# Fitting a nanobody to a fungal ubiquitin-like domain protein

How does a binder grip a surface where greasy side chains lie among charged ones, and where backbone groups need hydrogen-bond partners once water is pushed aside? That is the problem posed by a patch of strand, helix and loop on a ubiquitin-like domain-containing protein from Mucorineae.

The target sequence is: MISFEVKWGTKKFDIELTQEAFDTMTVSDLKSKCQQLTEVEPQFMKLIVKGAILKEDTQLIKDTKIGQGSKIMLMGGSKTHISVAKTPPKADAPIATRLQWTRNLRESVLRPDIKRYEKQVNEHLAQASPELKQTNQLINYGNYMHEKLMHILQQLDTMPEVNDKERIERKANVKDTEALLDVIEGIKAKLINITK

The starting nanobody (VHH) is: QVQLQESGGGLVQPGGSLRLSCAASGFTFSNSMMSWVRQAPGEGREWVSSITPDGGVKFYAKSVKGRFTIARDNVKNTLYLLMDSLKSDDTAVYYCAKTSPPGGLRFDSWGQGTQVTVSS

Here is the predicted structure of the unmutated complex.
Amino acid sequence: MISFEVKWGTKKFDIELTQEAFDTMTVSDLKSKCQQLTEVEPQFMKLIVKGAILKEDTQLIKDTKIGQGSKIMLMGGSKTHISVAKTPPKADAPIATRLQWTRNLRESVLRPDIKRYEKQVNEHLAQASPELKQTNQLINYGNYMHEKLMHILQQLDTMPEVNDKERIERKANVKDTEALLDVIEGIKAKLINITK
Amino acid sequence: QVQLQESGGGLVQPGGSLRLSCAASGFTFSNSMMSWVRQAPGEGREWVSSITPDGGVKFYAKSVKGRFTIARDNVKNTLYLLMDSLKSDDTAVYYCAKTSPPGGLRFDSWGQGTQVTVSS
């Protein structure tokens, strides 16, 4: 039997697996099991172990840092998720469709996740002796959200300016995305400051 | 009609053991995630443990990890909780519950409960 802990916000639970299940379970499978307890959709769920986000859904968990007694932090999601396509529209999709995808990802997924992240960071920083391992996991999640926001900026940068309406909307999208980048960097700075 | 009937509670001394059972009917038991939830006097309900439909993954609250074991028998449509090393803090009514998809510790059906009392 292999057992490890998952922390999701204020909730903690232990997962116990037979050795056979552990040897054959992928990251995707583990996310699906955690979805049953957390309401976080797997495509927006991040599992963080030993300071690293598990990025490869097809990877076997035995080939990750997960093992007996591991502590995993689960991030992402909310009780109300709007389905947002994981990959951006193709470059030849209508500009309005591409603009809508960036706005949906930012406003329906990332902004709510950033608000939850800020709350979790504040709770962590309020502890008398915040654990360094958890601090590094929170920094890494901030880096992940920064990367997602940068990908939005990259998508916006590749869009041609076809008409004034689309130009204005693209500019508003850029400004709103840059504002969220500033928020994330401010939160990360607080975490980095306590690691010194 | 979903029906869940718990049994196996009783009075036990600290350090003792009990095995709870839950007979299930009225739904496809082998397709459902099943849970144990407890409620101490004057307290809210506390999730204890859950088990996946095939029994391959088990979940435990920190307060019971290493002391309690959840199990299921999909042939007999029966859920079990083996409780070892019982403490006074484990005194509660224990409920068998069917977990609602997509999960999130939501329960759509409950049994009547069985009393567990840990007292010297």

Every structure and change in binding described here is a computer prediction, and none is an experimental observation. Each round makes substitutions in the running best, initially the starting design. Numbering is sequential along each chain and follows no antibody scheme.

## Round 1: p.Leu105Asn and p.Arg106Lys

What happens when CDR3 trades Leu105 for polar asparagine and Arg106 for lysine? The starting design has no reliable placement on the target, so neither old residue has contacts to describe.

The predicted effect is negative, and the starting design stays. The variant cannot be placed reliably either, leaving no structural explanation.

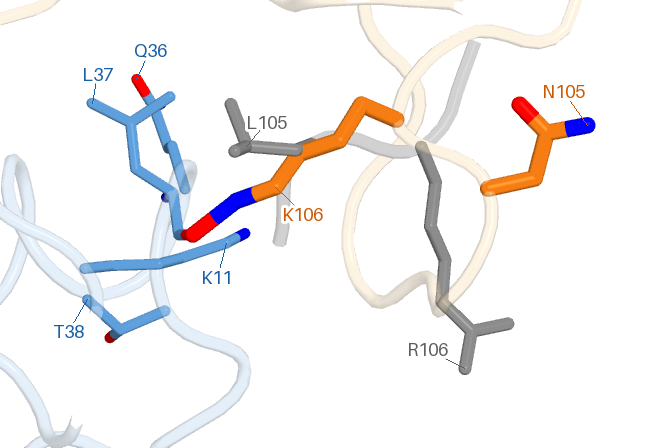
Substitutions p.Leu105Asn and p.Arg106Lys near target Lys11, Gln36, Leu37 and Thr38, with the old binder laid onto the new pose, old side chains gray, new ones orange and target residues blue. Each close-up shows one of several predicted models, with close polar atoms joined by dashes; the discussion ignores those that don't recur across predictions.

## Round 2: p.Gly26Ile and p.Met33Trp

What does extra bulk in CDR1 do, with isoleucine for Gly26 and tryptophan for Met33? Neither old residue has an assignable partner.

The pair scores far above the start and becomes the running best. The binder now has a defined pose, with its Trp33 against target Lys33 and Gln36, while Ile26 makes no lasting contact. The broad indole plausibly supports those long side chains, but this round cannot divide the credit.

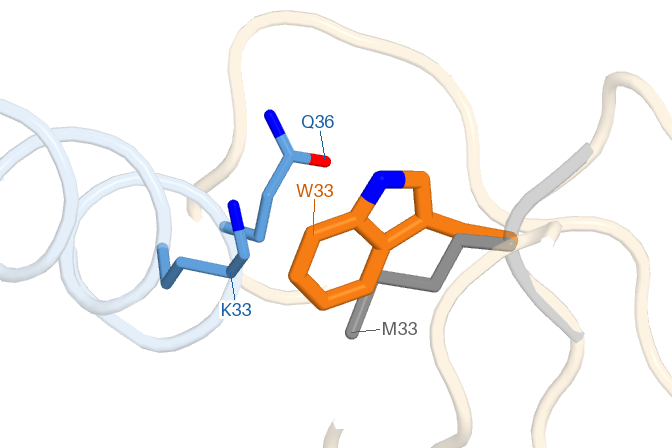
Substitution p.Met33Trp beside target Lys33 and Gln36, with the old binder laid onto the new pose.

## Round 3: p.Val57Ile and p.Leu105Ile

Can isoleucine stand in at two hydrophobic positions? Val57 in CDR2 rests on target Leu17, while binder Leu105 touches target Leu37 and forms a backbone-to-backbone hydrogen bond with target Gln36.

The combination is predicted to be severely damaging and is dropped. No dependable pose remains, and either substitution could be responsible.

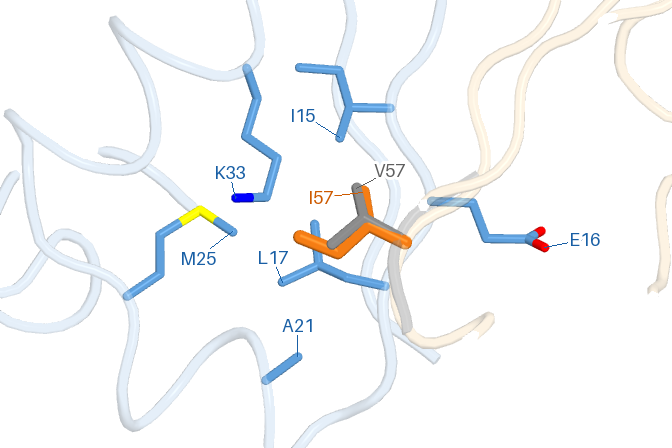
Substitution p.Val57Ile overlaid on the earlier pose near target Leu17, Met25 and Lys33.

## Round 4: p.Val57Leu

What if only Val57, the partner of target Leu17, changes to leucine?

This variant falls far below the running best and has no trustworthy placement. Leucine is also hydrophobic, so its extra length or different branching is the likely trouble.

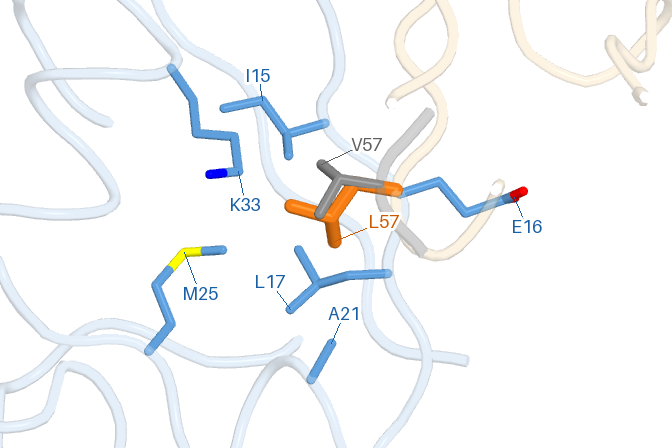
Substitution p.Val57Leu overlaid on the earlier pose near target Leu17, Met25 and Lys33.

## Round 5: p.Lys58Arg

Does it matter whether CDR2 carries lysine or arginine at position 58? Lys58 hydrogen-bonds through its backbone to that of target Glu16.

Arginine is predicted to be tolerated, with essentially no change, and lysine stays. Arg58 keeps the backbone bond and adds a salt bridge to the same glutamate, which perhaps only repays the cost of taking both charges from water.

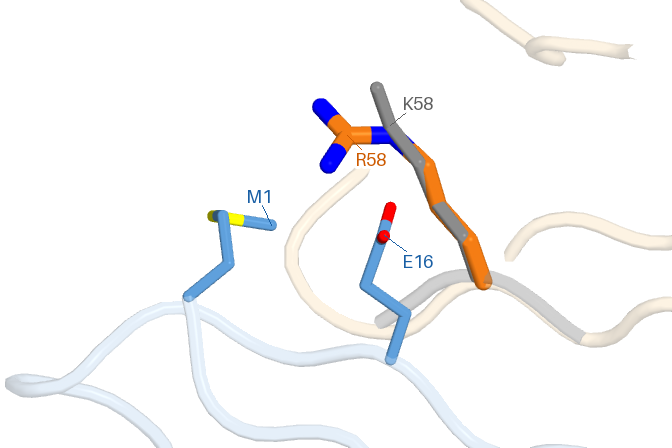
Substitution p.Lys58Arg with target Met1 and Glu16.

## Round 6: p.Leu105Phe

How does an aromatic ring fare in place of Leu105, which meets target Leu37 and the backbone of target Gln36?

It underperforms in silico. Phe105 reaches target Trp8, Lys11 and Leu37, and binder Pro102 gains packing on target Gln35. However, the backbone bonds from binder positions 104 and 105 to target Gln35 and Gln36 disappear, suggesting that the ring pulls the loop out of alignment.

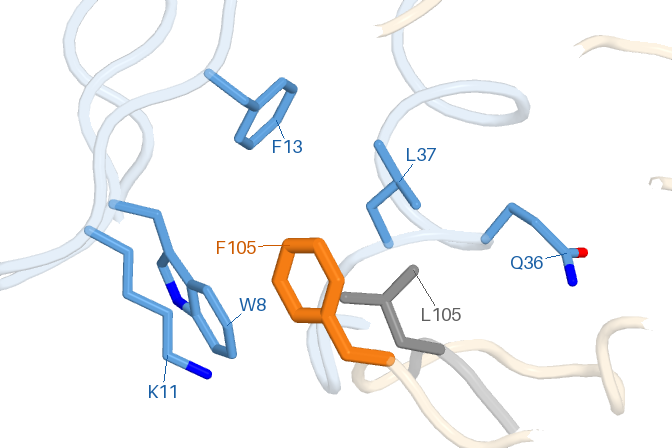
Substitution p.Leu105Phe among target Trp8, Lys11, Phe13, Gln36 and Leu37.

## Round 7: p.Trp33Met

What follows if binder Trp33, lying against target Lys33 and Gln36, returns to methionine while Ile26 remains?

The predicted effect is negative, so tryptophan contributes in its own right and is kept. Met33 touches target Gln36 and Leu37 but not Lys33, and binder Leu105 loses its backbone bond to target Gln36. The indole may therefore also help seat CDR3.

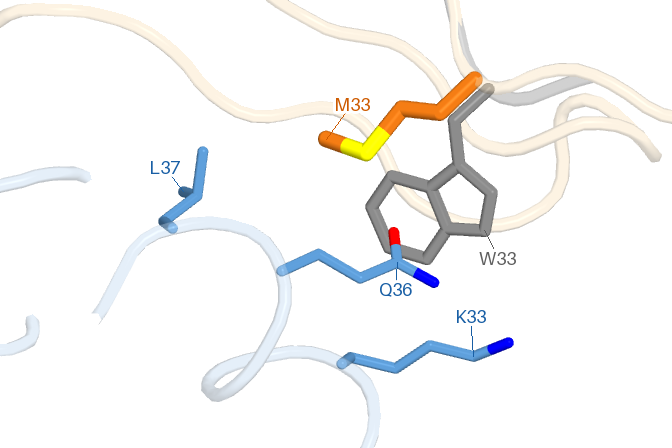
Substitution p.Trp33Met with target Lys33, Gln36 and Leu37.

## Round 8: p.Val57Glu

How is a negative charge received where Val57 meets target Leu17?

Glutamate scores far below valine, and the pose becomes uncertain. Like leucine, it may be too long, and burying a carboxylate against a hydrocarbon would add a further cost.

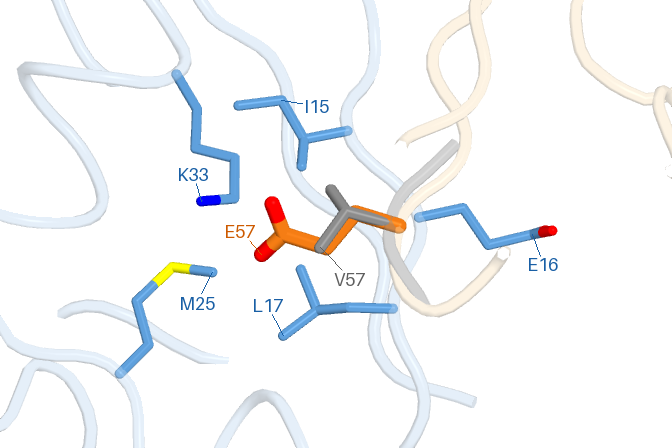
Substitution p.Val57Glu overlaid on the earlier pose near target Ile15, Leu17 and Lys33.

## Round 9: p.Pro102Glu

What does glutamate do in CDR3, replacing a proline whose backbone hydrogen-bonds to target Gln35?

The predicted effect is strongly positive, and Glu102 joins the running best. It has no persistent target partner, so contacts do not explain the gain. Releasing proline's backbone constraint is one possibility.

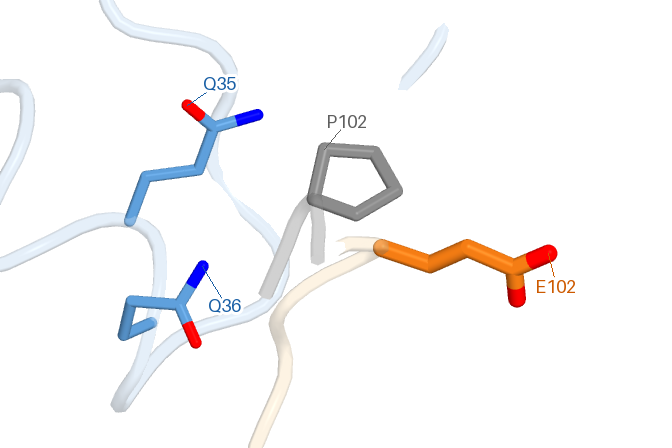
Substitution p.Pro102Glu near target Gln35 and Gln36.

## Round 10: p.Arg106Ile

Binder Arg106 sits close to another positive charge, target Lys79. What comes of swapping it for neutral isoleucine?

The variant underperforms by a wide margin in silico, and arginine stays. Ile106 finds no stable contact. Removing a repulsion should help, so the cause may lie elsewhere, perhaps in the shape of CDR3.

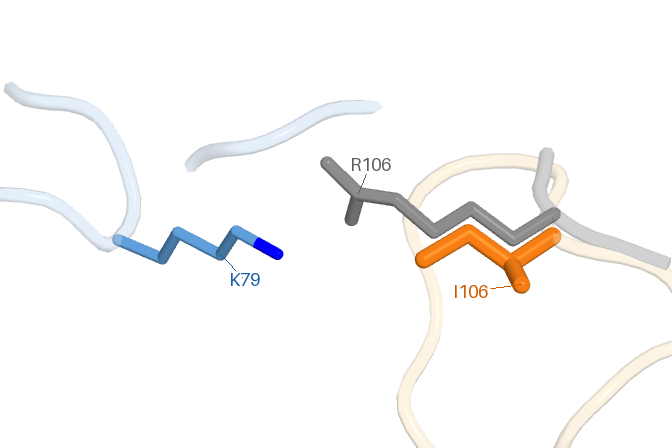
Substitution p.Arg106Ile with target Lys79.

## Round 11: p.Gly56Tyr and p.Phe59Trp

How does CDR2 respond to tyrosine at 56 and tryptophan at 59? Gly56 grazes target Glu16, Leu17, Thr18 and Ala21, while Phe59 nestles among target Phe13, Ile15, Lys33 and Leu37.

Together they are predicted to be highly damaging, and no credible pose emerges. Crowding is a reasonable guess, though neither ring can be blamed alone.

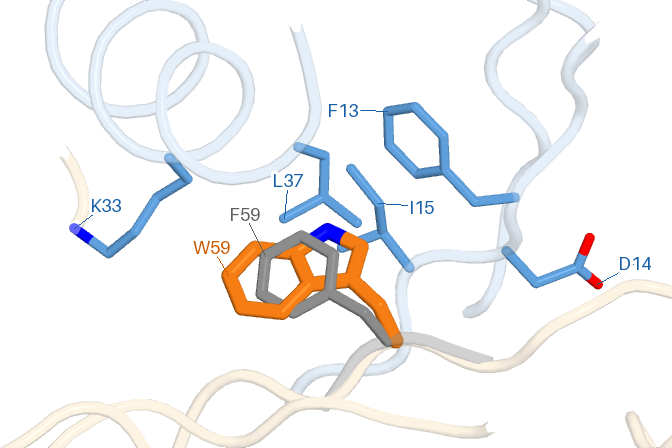
Substitution p.Phe59Trp overlaid on the earlier pose among target Phe13, Ile15, Lys33 and Leu37.

## Round 12: p.Thr52Glu and p.Pro101Thr

What about glutamate for Thr52 in CDR2 and threonine for Pro101 in CDR3? Thr52 leans on target Lys33, and the Pro101 backbone hydrogen-bonds to target Gln36.

The pair scores below the running best. Glu52 forms a salt bridge with target Lys33, while Thr101 has no consistent contact. The lost bond may outweigh the new charge pair, but the two effects are not separated.

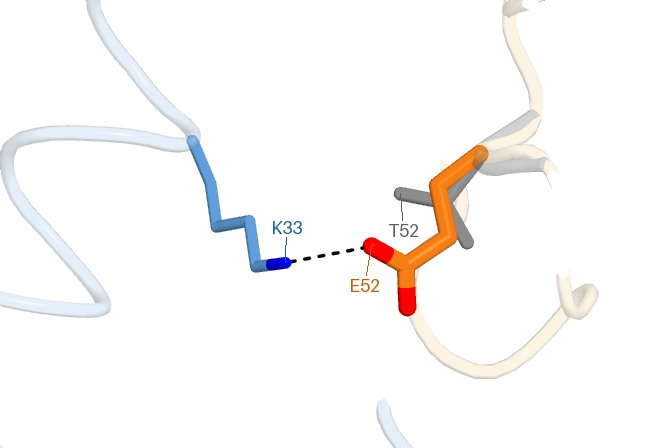
Substitution p.Thr52Glu with target Lys33.

## Round 13: p.Thr99Tyr and p.Gly103Ala

What if two lightly engaged CDR3 residues grow into tyrosine and alanine? Thr99 only brushes target Gln36, and Gly103 skims target Gln35, Gln36 and Thr38.

A large negative effect is predicted, and the binder cannot be placed with confidence. Either the ring's bulk or the loss of glycine's flexibility could distort the loop.

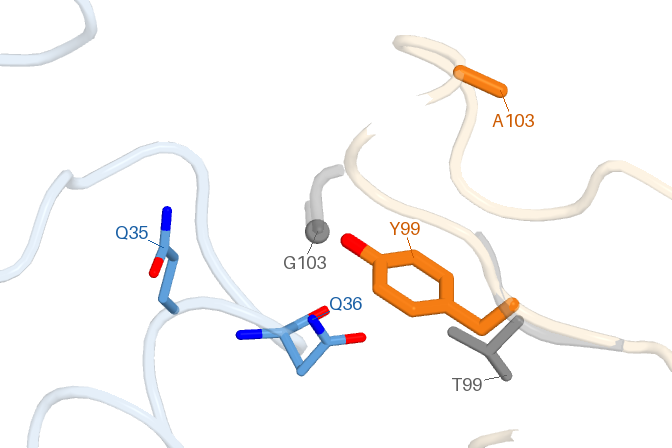
Substitutions p.Thr99Tyr and p.Gly103Ala overlaid on the earlier pose near target Gln35 and Gln36.

## Round 14: p.Asn31Asp and p.Trp33Phe

How does CDR1 fare with aspartate at 31 and phenylalanine at 33? Asn31 has no regular partner, whereas Trp33 covers target Lys33 and Gln36.

This version underperforms in silico. Phe33 retains only target Gln36, and binder Lys62 picks up target Lys12. As with methionine, losing target Lys33 may matter, although Asp31 could share responsibility.

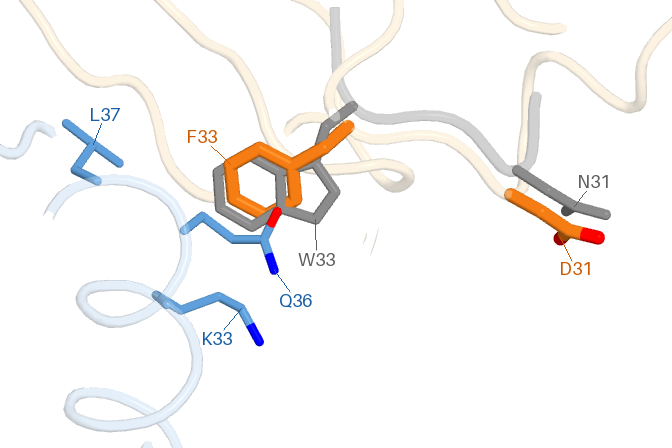
Substitutions p.Trp33Phe and p.Asn31Asp with target Lys33, Gln36 and Leu37.

## Round 15: p.Leu105Ile

Does branching matter at Leu105, which touches target Leu37 and bonds to the backbone of target Gln36?

Its isomer isoleucine scores far below it. Ile105 still meets target Leu37 but loses the backbone bond, even as binder Ser100 gains one to target Gln36. Branching next to the main chain probably disfavors the loop's bonding geometry.

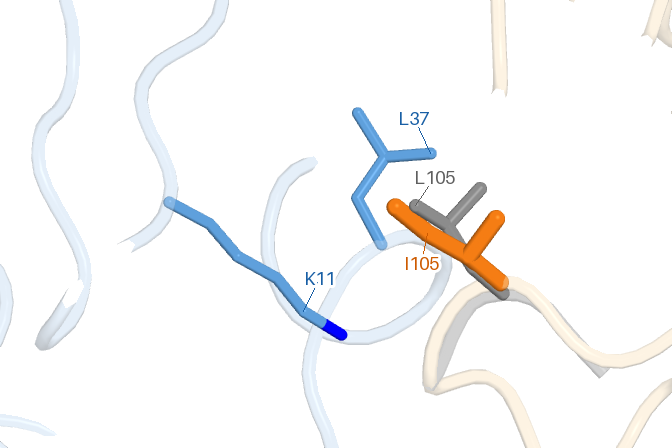
Substitution p.Leu105Ile near target Lys11 and Leu37, with the old binder laid onto the new pose.

## Round 16: p.Thr99Asn

What does asparagine do in place of Thr99, with its glancing contact on target Gln36?

It is predicted to be advantageous and enters the running best. Asn99 touches that glutamine just as lightly, but the binder's Ser100 backbone now bonds to it, and framework Lys62 settles against target Lys12 and Asp14. The benefit seems indirect, perhaps a subtle reseating of the binder.

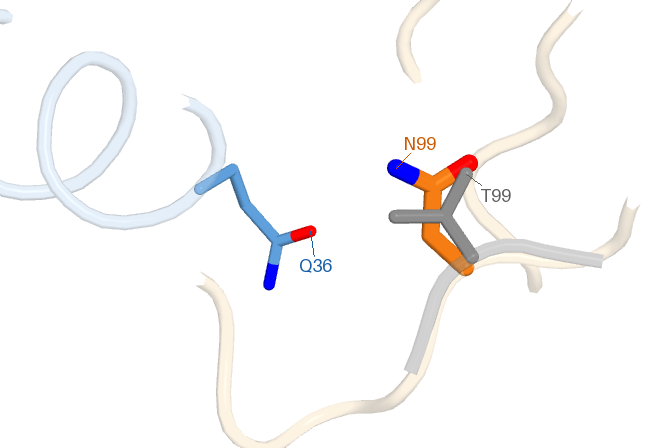
Substitution p.Thr99Asn beside target Gln36.

## Round 17: p.Val57Leu

With Glu102 and Asn99 in place, how does leucine compare with Val57, which now touches target Leu17 and Lys33?

Leucine is predicted to be very damaging here too. It keeps both partners and adds target Met25, but the pose shifts, and binder Lys62 loses its packing on target Lys12 and Asp14 and its salt bridge to the latter. The longer side chain appears to lever the framework away.

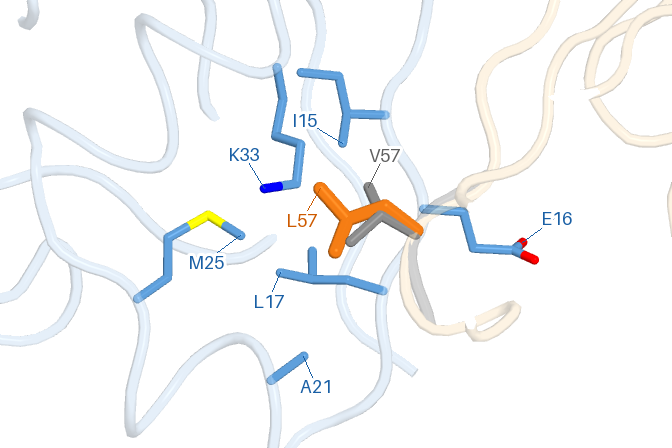
Substitution p.Val57Leu near target Leu17, Met25 and Lys33, with the old binder laid onto the new pose.

## Round 18: p.Gly104Thr

What happens when threonine replaces Gly104, whose backbone bonds to those of target Gln35, Gln36 and Thr38?

The variant lands far below the running best. Thr104 lies against target Thr38 and Glu39 but keeps only the Gln36 bond. Binder Val57 and Lys62 also lose packing on target Lys33 and Asp14, respectively. Glycine probably allows a closer backbone approach.

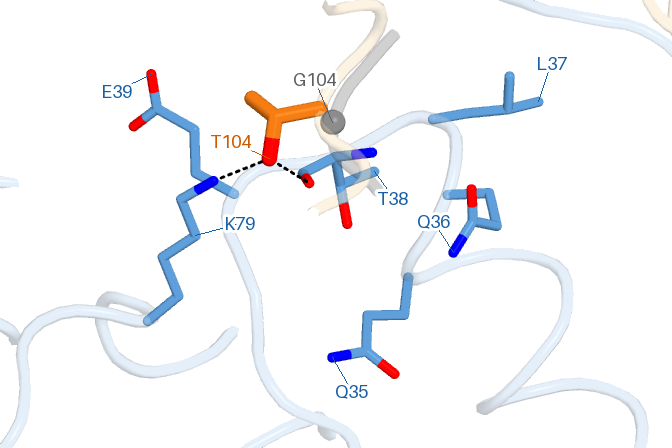
Substitution p.Gly104Thr with target Gln35, Gln36, Thr38 and Glu39.

## The overall best: p.Gly26Ile, p.Met33Trp, p.Thr99Asn and p.Pro102Glu

The design from round 16 ranks highest, scoring far above the start with a confidently predicted interface.

Its sequence is: QVQLQESGGGLVQPGGSLRLSCAASIFTFSNSWMSWVRQAPGEGREWVSSITPDGGVKFYAKSVKGRFTIARDNVKNTLYLLMDSLKSDDTAVYYCAKNSPEGGLRFDSWGQGTQVTVSS

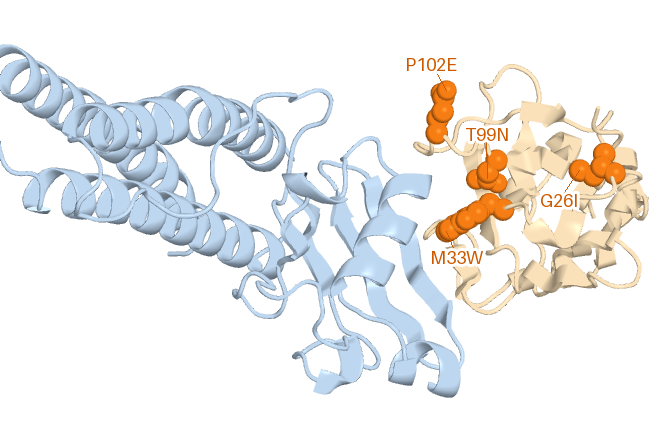
The whole final complex, with the target pale blue, the binder pale orange and side chains that differ from the start as orange spheres.

## What this target wants from a binder

The predictions favor backbone pairing along both a strand and a helix end. Binder Lys58 and Tyr60 pair with target Glu16 and Asp14, while binder Ser100, Gly104 and Leu105 hydrogen-bond around target Gln36. Glycine at 104 and leucine at 105 appear to preserve that geometry best among the residues tried.

For packing, the models favor a broad tryptophan at binder position 33 over target Lys33 and Gln36, and a compact valine at 57 against target Leu17. Binder Trp47 and Phe59 supply aromatic cover for target Phe13 and Leu37, and binder Thr52 meets target Lys33. In the framework, positive Lys62 pairs with target Glu5 and Asp14, and Lys65 bonds to target Ser3. Binder Asn99, Glu102 and Arg106 are also preferred, for reasons their own contacts do not reveal.

The predictions argue against longer side chains at binder position 57, smaller ones at 33, and branching near the backbone at 104 through 106. Above all, they disfavor gaining a side-chain contact at the price of a backbone hydrogen bond.